# Fitting a nanobody to a PfkB carbohydrate kinase

How can one binder satisfy greasy side chains, acidic groups and exposed backbone that all lie close together? That is the problem posed by this site on a carbohydrate kinase PfkB domain-containing protein from Bacteroidales.

Target sequence, possibly a single domain: MRRIYTLGETVLDIIFRDNLPVAANPGGSMLNASVTLGRLGAPVYFISEFGNDQVGNMSNKFLCSNGVNTDFCHRYDNGKSAIALAFLDEHQNASYSFYKLYPEKRLNIDIPLITKDDMLMFGSYYGISAEIRDTVLKLLNLAKNQDH

Starting nanobody: EVQLVESGGGLVQPGGSLRLSCAASGRTFGRFSVAWFRQAPGQEREFVAGILWRHGIKLYADSVRGRFTNSRDNSKNTLYLQMNSLRAEDTAVYYCAASGVNSIGEILDADYMDYWGQGTLVTVSS

Predicted complex (target, then binder):
Amino acid sequence: MRRIYTLGETVLDIIFRDNLPVAANPGGSMLNASVTLGRLGAPVYFISEFGNDQVGNMSNKFLCSNGVNTDFCHRYDNGKSAIALAFLDEHQNASYSFYKLYPEKRLNIDIPLITKDDMLMFGSYYGISAEIRDTVLKLLNLAKNQDH
Amino acid sequence: EVQLVESGGGLVQPGGSLRLSCAASGRTFGRFSVAWFRQAPGQEREFVAGILWRHGIKLYADSVRGRFTNSRDNSKNTLYLQMNSLRAEDTAVYYCAASGVNSIGEILDADYMDYWGQGTLVTVSS
Repeated sequence: MRRIYTLGETVLDIIFRDNLPVAANPGGSMLNASVTLGRLGAPVYFISEFGNDQVGNMSNKFLCSNGVNTDFCHRYDNGKSAIALAFLDEHQNASYSFYKLYPEKRLNIDIPLITKDDMLMFGSYYGISAEIRDTVLKLLNLAKNQDH
Repeated sequence: EVQLVESGGGLVQPGGSLRLSCAASGRTFGRFSVAWFRQAPGQEREFVAGILWRHGIKLYADSVRGRFTNSRDNSKNTLYLQMNSLRAEDTAVYYCAASGVNSIGEILDADYMDYWGQGTLVTVSS
């Protein structure tokens, strides 16, 4: 079986105009790529993390309802799902604020076995933070050992 | 593949203005978010301004809000940064960047940018 693994962050963007909320969008380039693949019927597995809270439930439901496997999305209890608020003016200029409360141990998942027939996708490789570096390096080493 | 070339940098007095341009070439490309980052000597590269491709949402760092205006001319495949009321702390190399990102958090983070220009130097000094 050929699996497509995607790796990316998840942040819910909440957009305001004229002091009213006008959109709430689960965000992330790899989240959107995963949804596209899931809608096409591909066996896509999203590697991410978000809180065990209402925002995380919203993101998880969005992924699953679009055919994305979330077995490797860590649902943390000792933090809050990341959100971004954006307040638009009449010229589409946004004032924004981030609300993030991550747990001490980031991306705390069982590392999937990536075989030579599998694909691993991620967008721009963000600079390895100490919190995520080990998990990303393990994934890359698994892909390298499987001749990816 | 997108290639980015910045221009318009130079020396300017405090309180002055400059307009930076970033010409994009290569395969087109309609779903690219674009951004300006800058790097002062001895400092990390920091976000300045950006435009998300979805709905054209414009973002600015707090340090430049109200002084800088970014814009995009899709017919010329060009990104602009109008910098007014320049201060000594705006001295930096300014980089144009592009990526397929579609979220506020991603466009602010240089590590999510796929394509970079070579940079143009802006010096604000008397």

All structures and outcomes here are computed, and none has been tested by experiment. Numbering runs sequentially along each chain, without an antibody scheme. Mutated residues always belong to the binder, and the partners they touch belong to the target. Each mutant is built on, and compared with, the best design so far.

## Leucine in place of Gly100 and Ile104

Problem: In the binder's CDR3 loop, Gly100 grazes Ser29, while Ile104 packs against Asp13, Ala84, Tyr96 and Phe98 and hydrogen-bonds to Asp13 through its backbone. What do two leucines do?

Solution: The prediction is about level, so neither stays. Leu100 finds no steady partner. Leu104 gains Ala86 but loses Tyr96 and the hydrogen bond, perhaps an even trade.

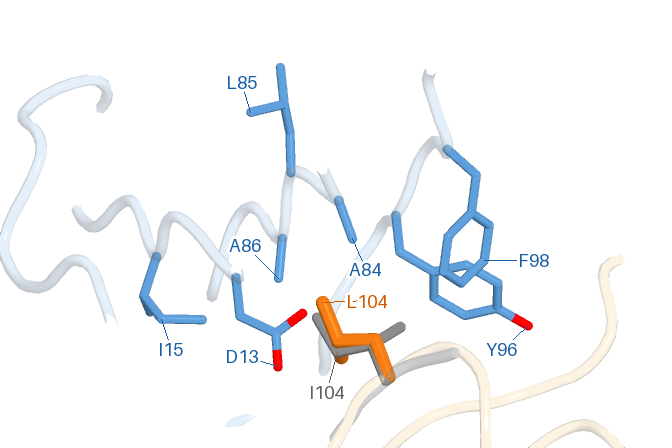
Leucine in place of Ile104 near Asp13, Ala86 and Phe98, with the old side chain gray, the new one orange and target residues blue. These views use one predicted model apiece and draw its polar contacts as dashes; a bond that most other predictions lack is treated as absent in the text.

## Phenylalanine in place of Leu59, tyrosine in place of Leu108

Problem: Both leucines rest on Tyr96, and Leu108 also meets Phe98. Do rings suit this aromatic patch?

Solution: The mutant comes out far behind in the prediction, with no reliable binding geometry. Either ring may be too bulky.

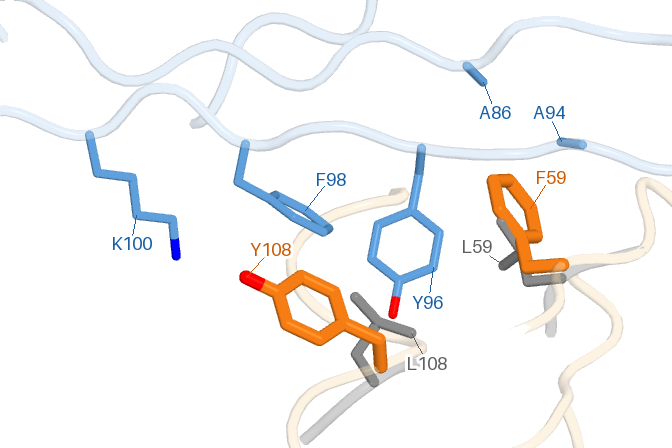
Phenylalanine and tyrosine in place of Leu59 and Leu108, near Tyr96 and Phe98.

## Serine in place of Lys58 and Leu108

Problem: Lys58, in CDR2, pairs backbones with Gln92 and Ala94 and leans on Gln92 and Asn93. Leu108 covers Tyr96 and Phe98. How do small polar residues fare?

Solution: They fall far behind, and the modelled placement is uncertain. Serine can still pair backbones, so lost side-chain packing is the likelier cause.

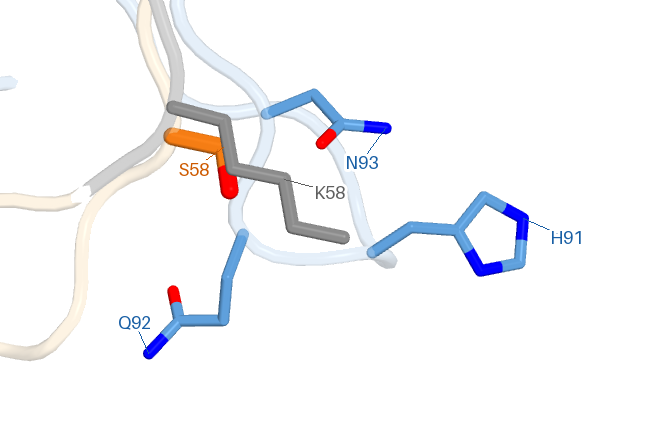
Serine in place of Lys58, near Gln92 and Asn93.

## Arginine in place of Glu106, alanine in place of Leu108

Problem: Glu106 packs against Gly28 and Ser29, hydrogen-bonding to Ser29's backbone and side chain. What follows from reversing its charge while trimming Leu108 back from the aromatic patch?

Solution: This pair lands far behind, without a dependable pose. Losing either the acid or the greasy cover could be responsible.

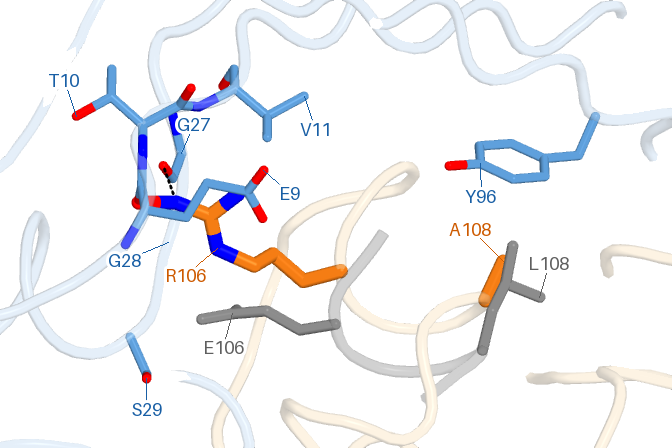
Arginine and alanine in place of Glu106 and Leu108, near Ser29 and Tyr96.

## Isoleucine in place of Gly105, aspartate in place of Glu106

Problem: Gly105 only brushes Phe98, and Glu106 bonds twice to Ser29. What happens when one grows and the other shortens?

Solution: The prediction hardly moves, and neither is kept. Ile105 packs against Val11 and Phe98, but Asp106 retains only the bond to Ser29's backbone, and the binder's Asn102 releases the target's Asn32. Gains and losses may cancel.

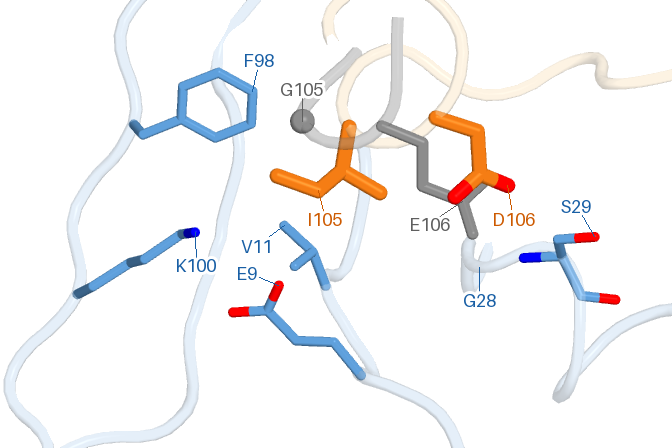
Isoleucine and aspartate in place of Gly105 and Glu106, near Val11, Ser29 and Phe98.

## Leucine in place of Ile104, aspartate in place of Glu106

Problem: Ile104 touches Asp13, Ala84, Tyr96 and Phe98, while Glu106 holds Ser29. Do close chemical relatives behave differently?

Solution: The mutant comes out about even and is set aside. Leu104 exchanges both aromatics for Ala86, and Asp106 keeps one bond to Ser29. Both positions seem to tolerate this reshaping.

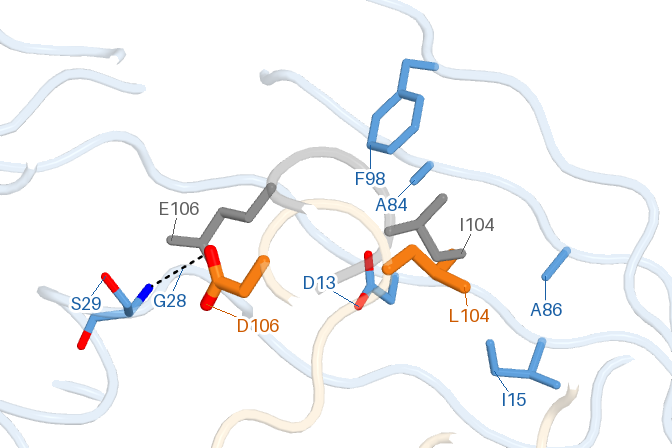
Leucine and aspartate in place of Ile104 and Glu106, near Asp13, Ser29 and Ala86.

## Leucine in place of Glu106, histidine in place of Tyr112

Problem: Glu106 hydrogen-bonds to Ser29, and Tyr112 to Glu9. Can a hydrocarbon and a smaller ring take over?

Solution: The prediction puts them far behind and settles on no trustworthy complex. Leucine's side chain cannot accept hydrogen bonds, a plausible cost, though histidine may contribute.

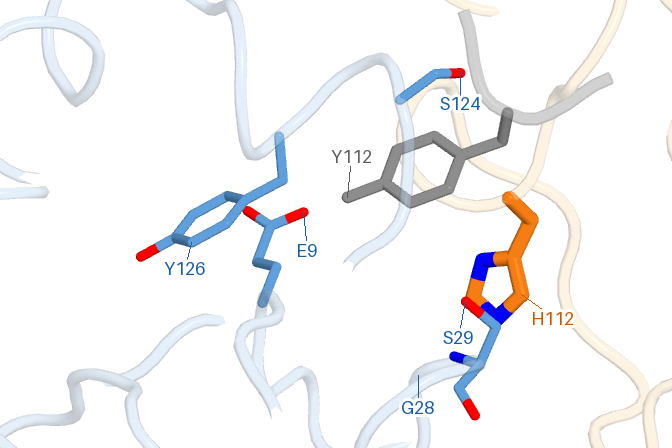
Histidine in place of Tyr112, near Glu9 and Ser29.

## Aspartate in place of Glu106, glutamate in place of Tyr112

Problem: The same two residues engage Ser29 and Glu9. What about an acid at each position?

Solution: This mutant comes out ahead in the prediction and becomes the best design so far. Asp106 bonds to Ser29's backbone, and Glu112 bonds to Ser29 instead of Glu9. Sharing the serine between two acids may help, though neither mutation is tested alone.

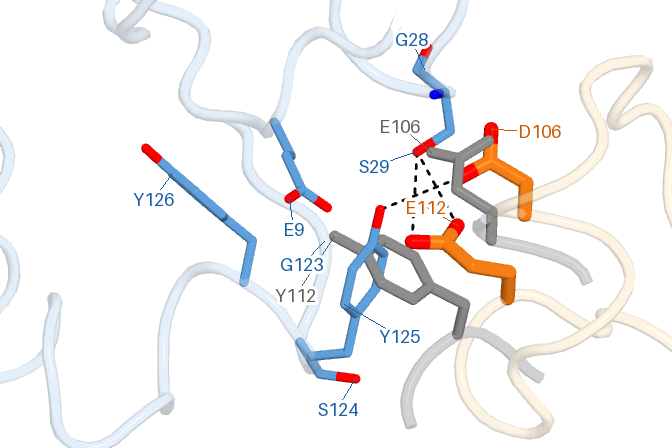
Aspartate and glutamate in place of Glu106 and Tyr112, near Glu9, Ser29 and Ser124.

## Leucine in place of Ile104, phenylalanine in place of Asp111

Problem: Ile104 now touches Asp13, Tyr96 and Phe98, and Asp111 hydrogen-bonds to Ser124. How does a greasier pair compare?

Solution: It moves ahead, and both mutations carry forward. Leu104 trades Tyr96 for Ala84 and Ala86, while Phe111 spreads over Ser124, Tyr125 and Ile128. Earlier Leu104 mutants were level, which hints that the ring's nonpolar packing matters more.

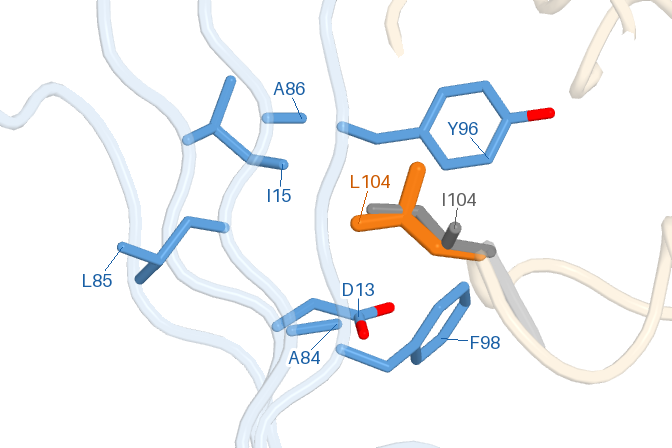
Leucine in place of Ile104, near Ala84, Ala86 and Phe98.

## Isoleucine in place of Val101 and Gly105

Problem: Val101 skims Ser29, and Gly105 skims Phe98. Does added bulk matter?

Solution: The prediction is essentially unchanged, so both are dropped. Ile101 remains peripheral, and Ile105 packs against Val11 and Phe98. The contacts do not explain why this brings no gain.

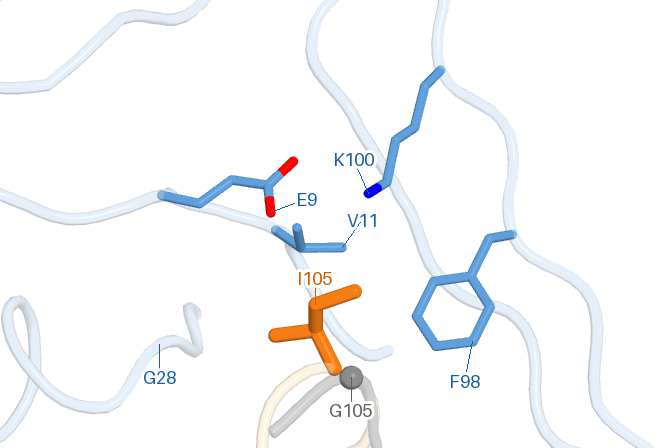
Isoleucine in place of Gly105, near Val11 and Phe98.

## Valine in place of Leu104, asparagine in place of Asp106

Problem: Leu104 sits among Asp13, Ala84, Ala86 and Phe98, and Asp106 bonds to Ser29's backbone. What if one shrinks and the other loses its charge?

Solution: The mutant drops far behind, with no credible docking. Valine may underfill its space, or the neutral amide may be a poorer hydrogen-bond acceptor.

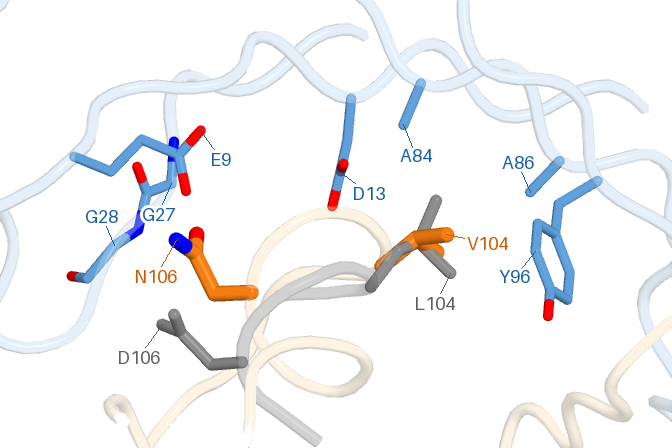
Valine and asparagine in place of Leu104 and Asp106, near Asp13, Gly28 and Ala86.

## Glutamate in place of Asp106, proline in place of Asp109

Problem: Asp106 holds Ser29, while Asp109 lightly touches Ser124 and Tyr125. How do a longer acid and a stiffer backbone fare?

Solution: They come out far behind, and the pose is unresolved. Proline may distort the loop, but glutamate, though tolerated at the start, could now crowd the binder's Glu112.

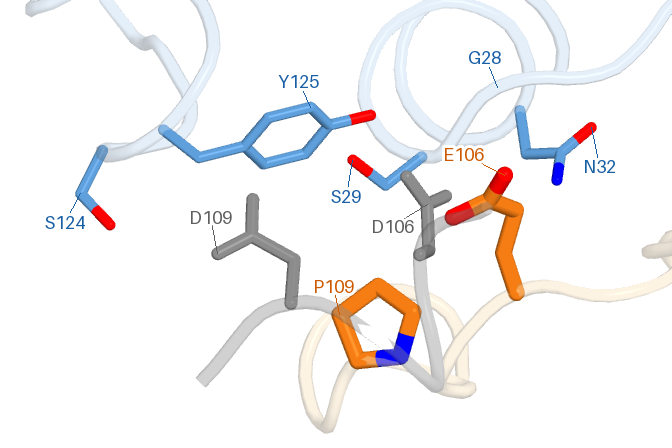
Glutamate and proline in place of Asp106 and Asp109, near Ser29 and Tyr125.

## Glutamate in place of Asp106, aspartate in place of Phe111

Problem: Asp106 meets Gly28 and Ser29, and Phe111 covers Ser124, Tyr125 and Ile128. What does restoring both starting residues do?

Solution: The prediction ranks this far behind. Glu106 regains its second bond to Ser29, but Asp111 merely grazes Ser124. The lost nonpolar packing probably outweighs that bond.

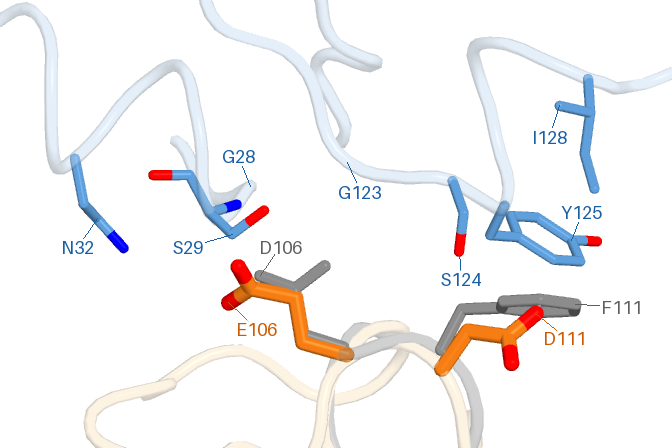
Glutamate and aspartate in place of Asp106 and Phe111, near Ser29, Tyr125 and Ile128.

## Arginine in place of Asp106, glutamine in place of Phe111

Problem: Can long polar side chains replace the acid at Ser29 and the ring against Tyr125 and Ile128?

Solution: This mutant also trails far behind, lacking a convincing arrangement. Arginine is poorly suited to accept a backbone hydrogen bond, and glutamine offers little greasy surface, so both may hurt.

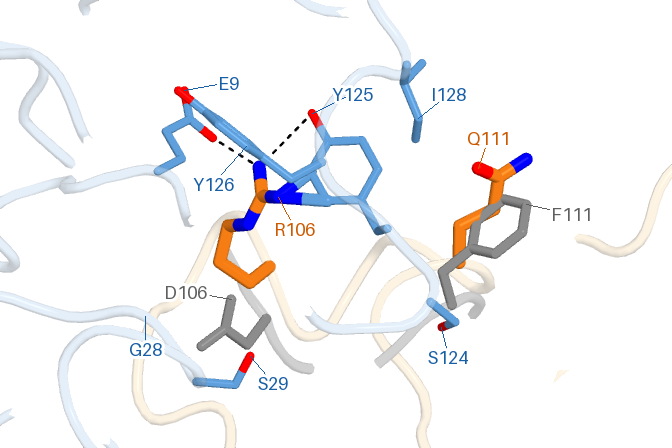
Arginine and glutamine in place of Asp106 and Phe111, near Ser29, Tyr125 and Ile128.

## Tyrosine in place of Ser103, methionine in place of Phe111

Problem: Ser103 lies against Gly27, and Phe111 against Ser124, Tyr125 and Ile128. What comes of adding one ring and removing another?

Solution: The result is far behind, although Tyr103 adds Asp13 and Asn32 and Met111 keeps all three partners. The binder's Asn102 loses its bond to Asn32, but the contacts do not fully explain so large a drop.

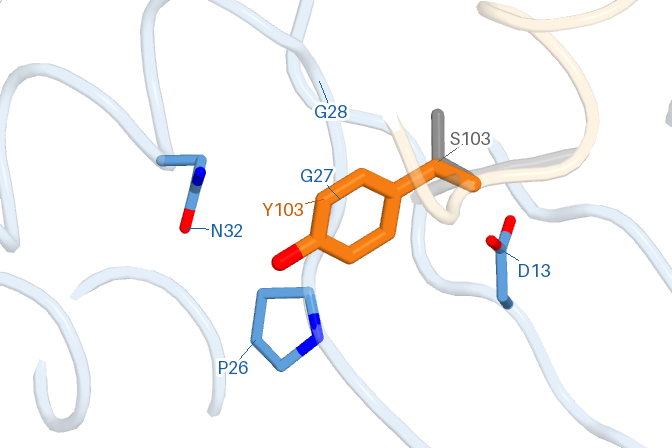
Tyrosine in place of Ser103, near Asp13, Gly27 and Asn32.

## Serine in place of Gly56 and Ile57

Problem: In CDR2, Gly56 brushes Gln92, and Ile57 packs against Ile15 and Leu88. Do hydroxyl groups suit this stretch?

Solution: The pair comes out far behind in the prediction. Both serines make only glancing contacts, and uncovering the target's two greasy side chains is the likely cost.

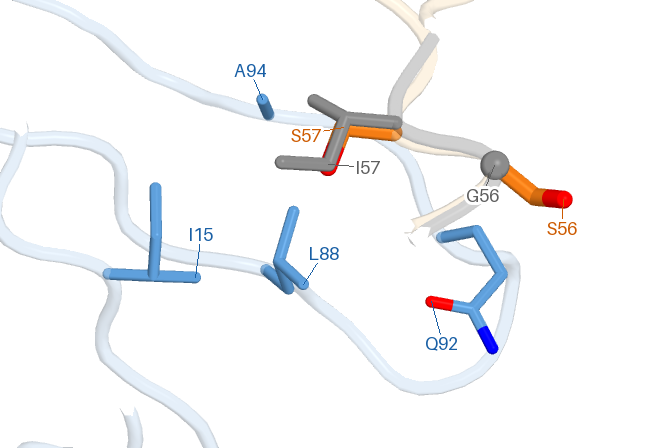
Serine in place of Gly56 and Ile57, near Ile15, Leu88 and Gln92.

## Serine in place of Gly56, isoleucine in place of Gly105

Problem: These glycines make only faint contact, with Gln92 and Phe98 respectively. What happens when both gain side chains?

Solution: The mutant pulls ahead, and both mutations are kept. Ser56 bonds to Gln92 through its backbone, Ile105 packs against Val11 and Phe98, and the binder's His55 and Ser103 gain bonds to the target's Asn25 and Gly28. Earlier Ile105 mutants were level, so serine may help by settling CDR2, alone or in combination.

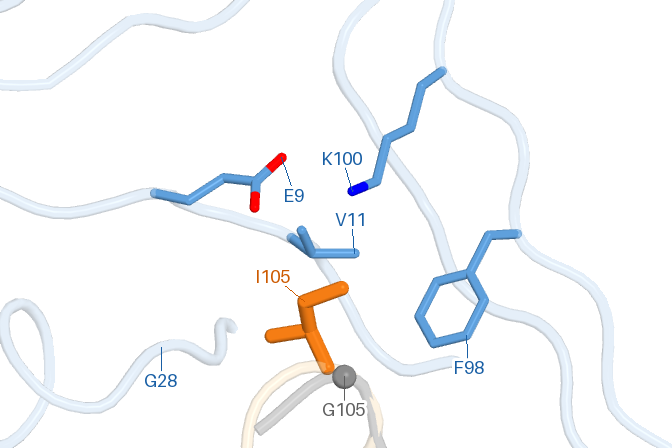
Isoleucine in place of Gly105, near Val11 and Phe98.

## Glycine in place of Ser56, isoleucine in place of Glu112

Problem: Ser56 bonds to Gln92, while Glu112 bonds to Ser29 and rests on Ser124. How do nonpolar replacements compare?

Solution: They come out behind and are discarded. Ile112 touches both serines without hydrogen-bonding, Gly56 loosens from Gln92, and the binder loses its hold on Asn25 and its bond to Asn32. Either mutation could account for the decline.

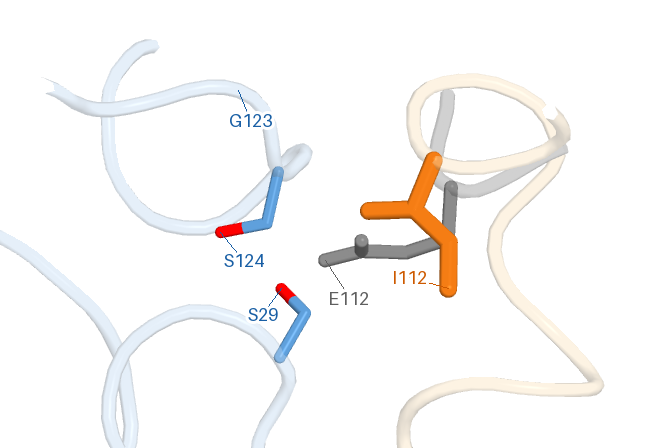
Isoleucine in place of Glu112, near Ser29 and Ser124.

## What this target wants

The best design overall carries Ser56, Leu104, Ile105, Asp106, Phe111 and Glu112. It comes out far ahead of the start, with a confidently predicted interface.

Its sequence: EVQLVESGGGLVQPGGSLRLSCAASGRTFGRFSVAWFRQAPGQEREFVAGILWRHSIKLYADSVRGRFTNSRDNSKNTLYLQMNSLRAEDTAVYYCAASGVNSLIDILDAFEMDYWGQGTLVTVSS

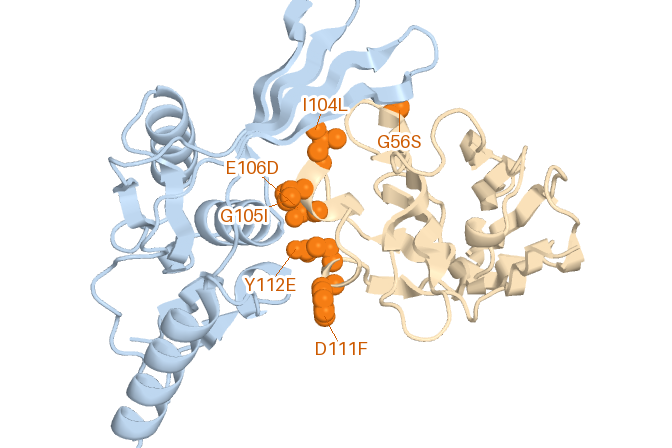
The whole final complex, with the target pale blue, the binder pale orange and side chains that differ from the start as orange spheres.

The predictions favor greasy binder side chains on the target's nonpolar patches: Ile57 on Ile15 and Leu88, Leu104 on Ala84 and Ala86, Ile105 on Val11, Leu59 and Leu108 on Tyr96, and Phe111 on Tyr125 and Ile128. Around the target's Ser29 they favor acids, Asp106 and Glu112. In CDR2 they favor backbone hydrogen bonds, from Ser56 and Lys58 to the target's Gln92 and from Lys58 to Ala94.

They argue against polar residues at binder positions 57 and 111, losing the acid at 106, and replacing Leu108. Mutations always come in pairs here, so each position's share remains an inference, and extra contacts alone do not guarantee better predicted binding.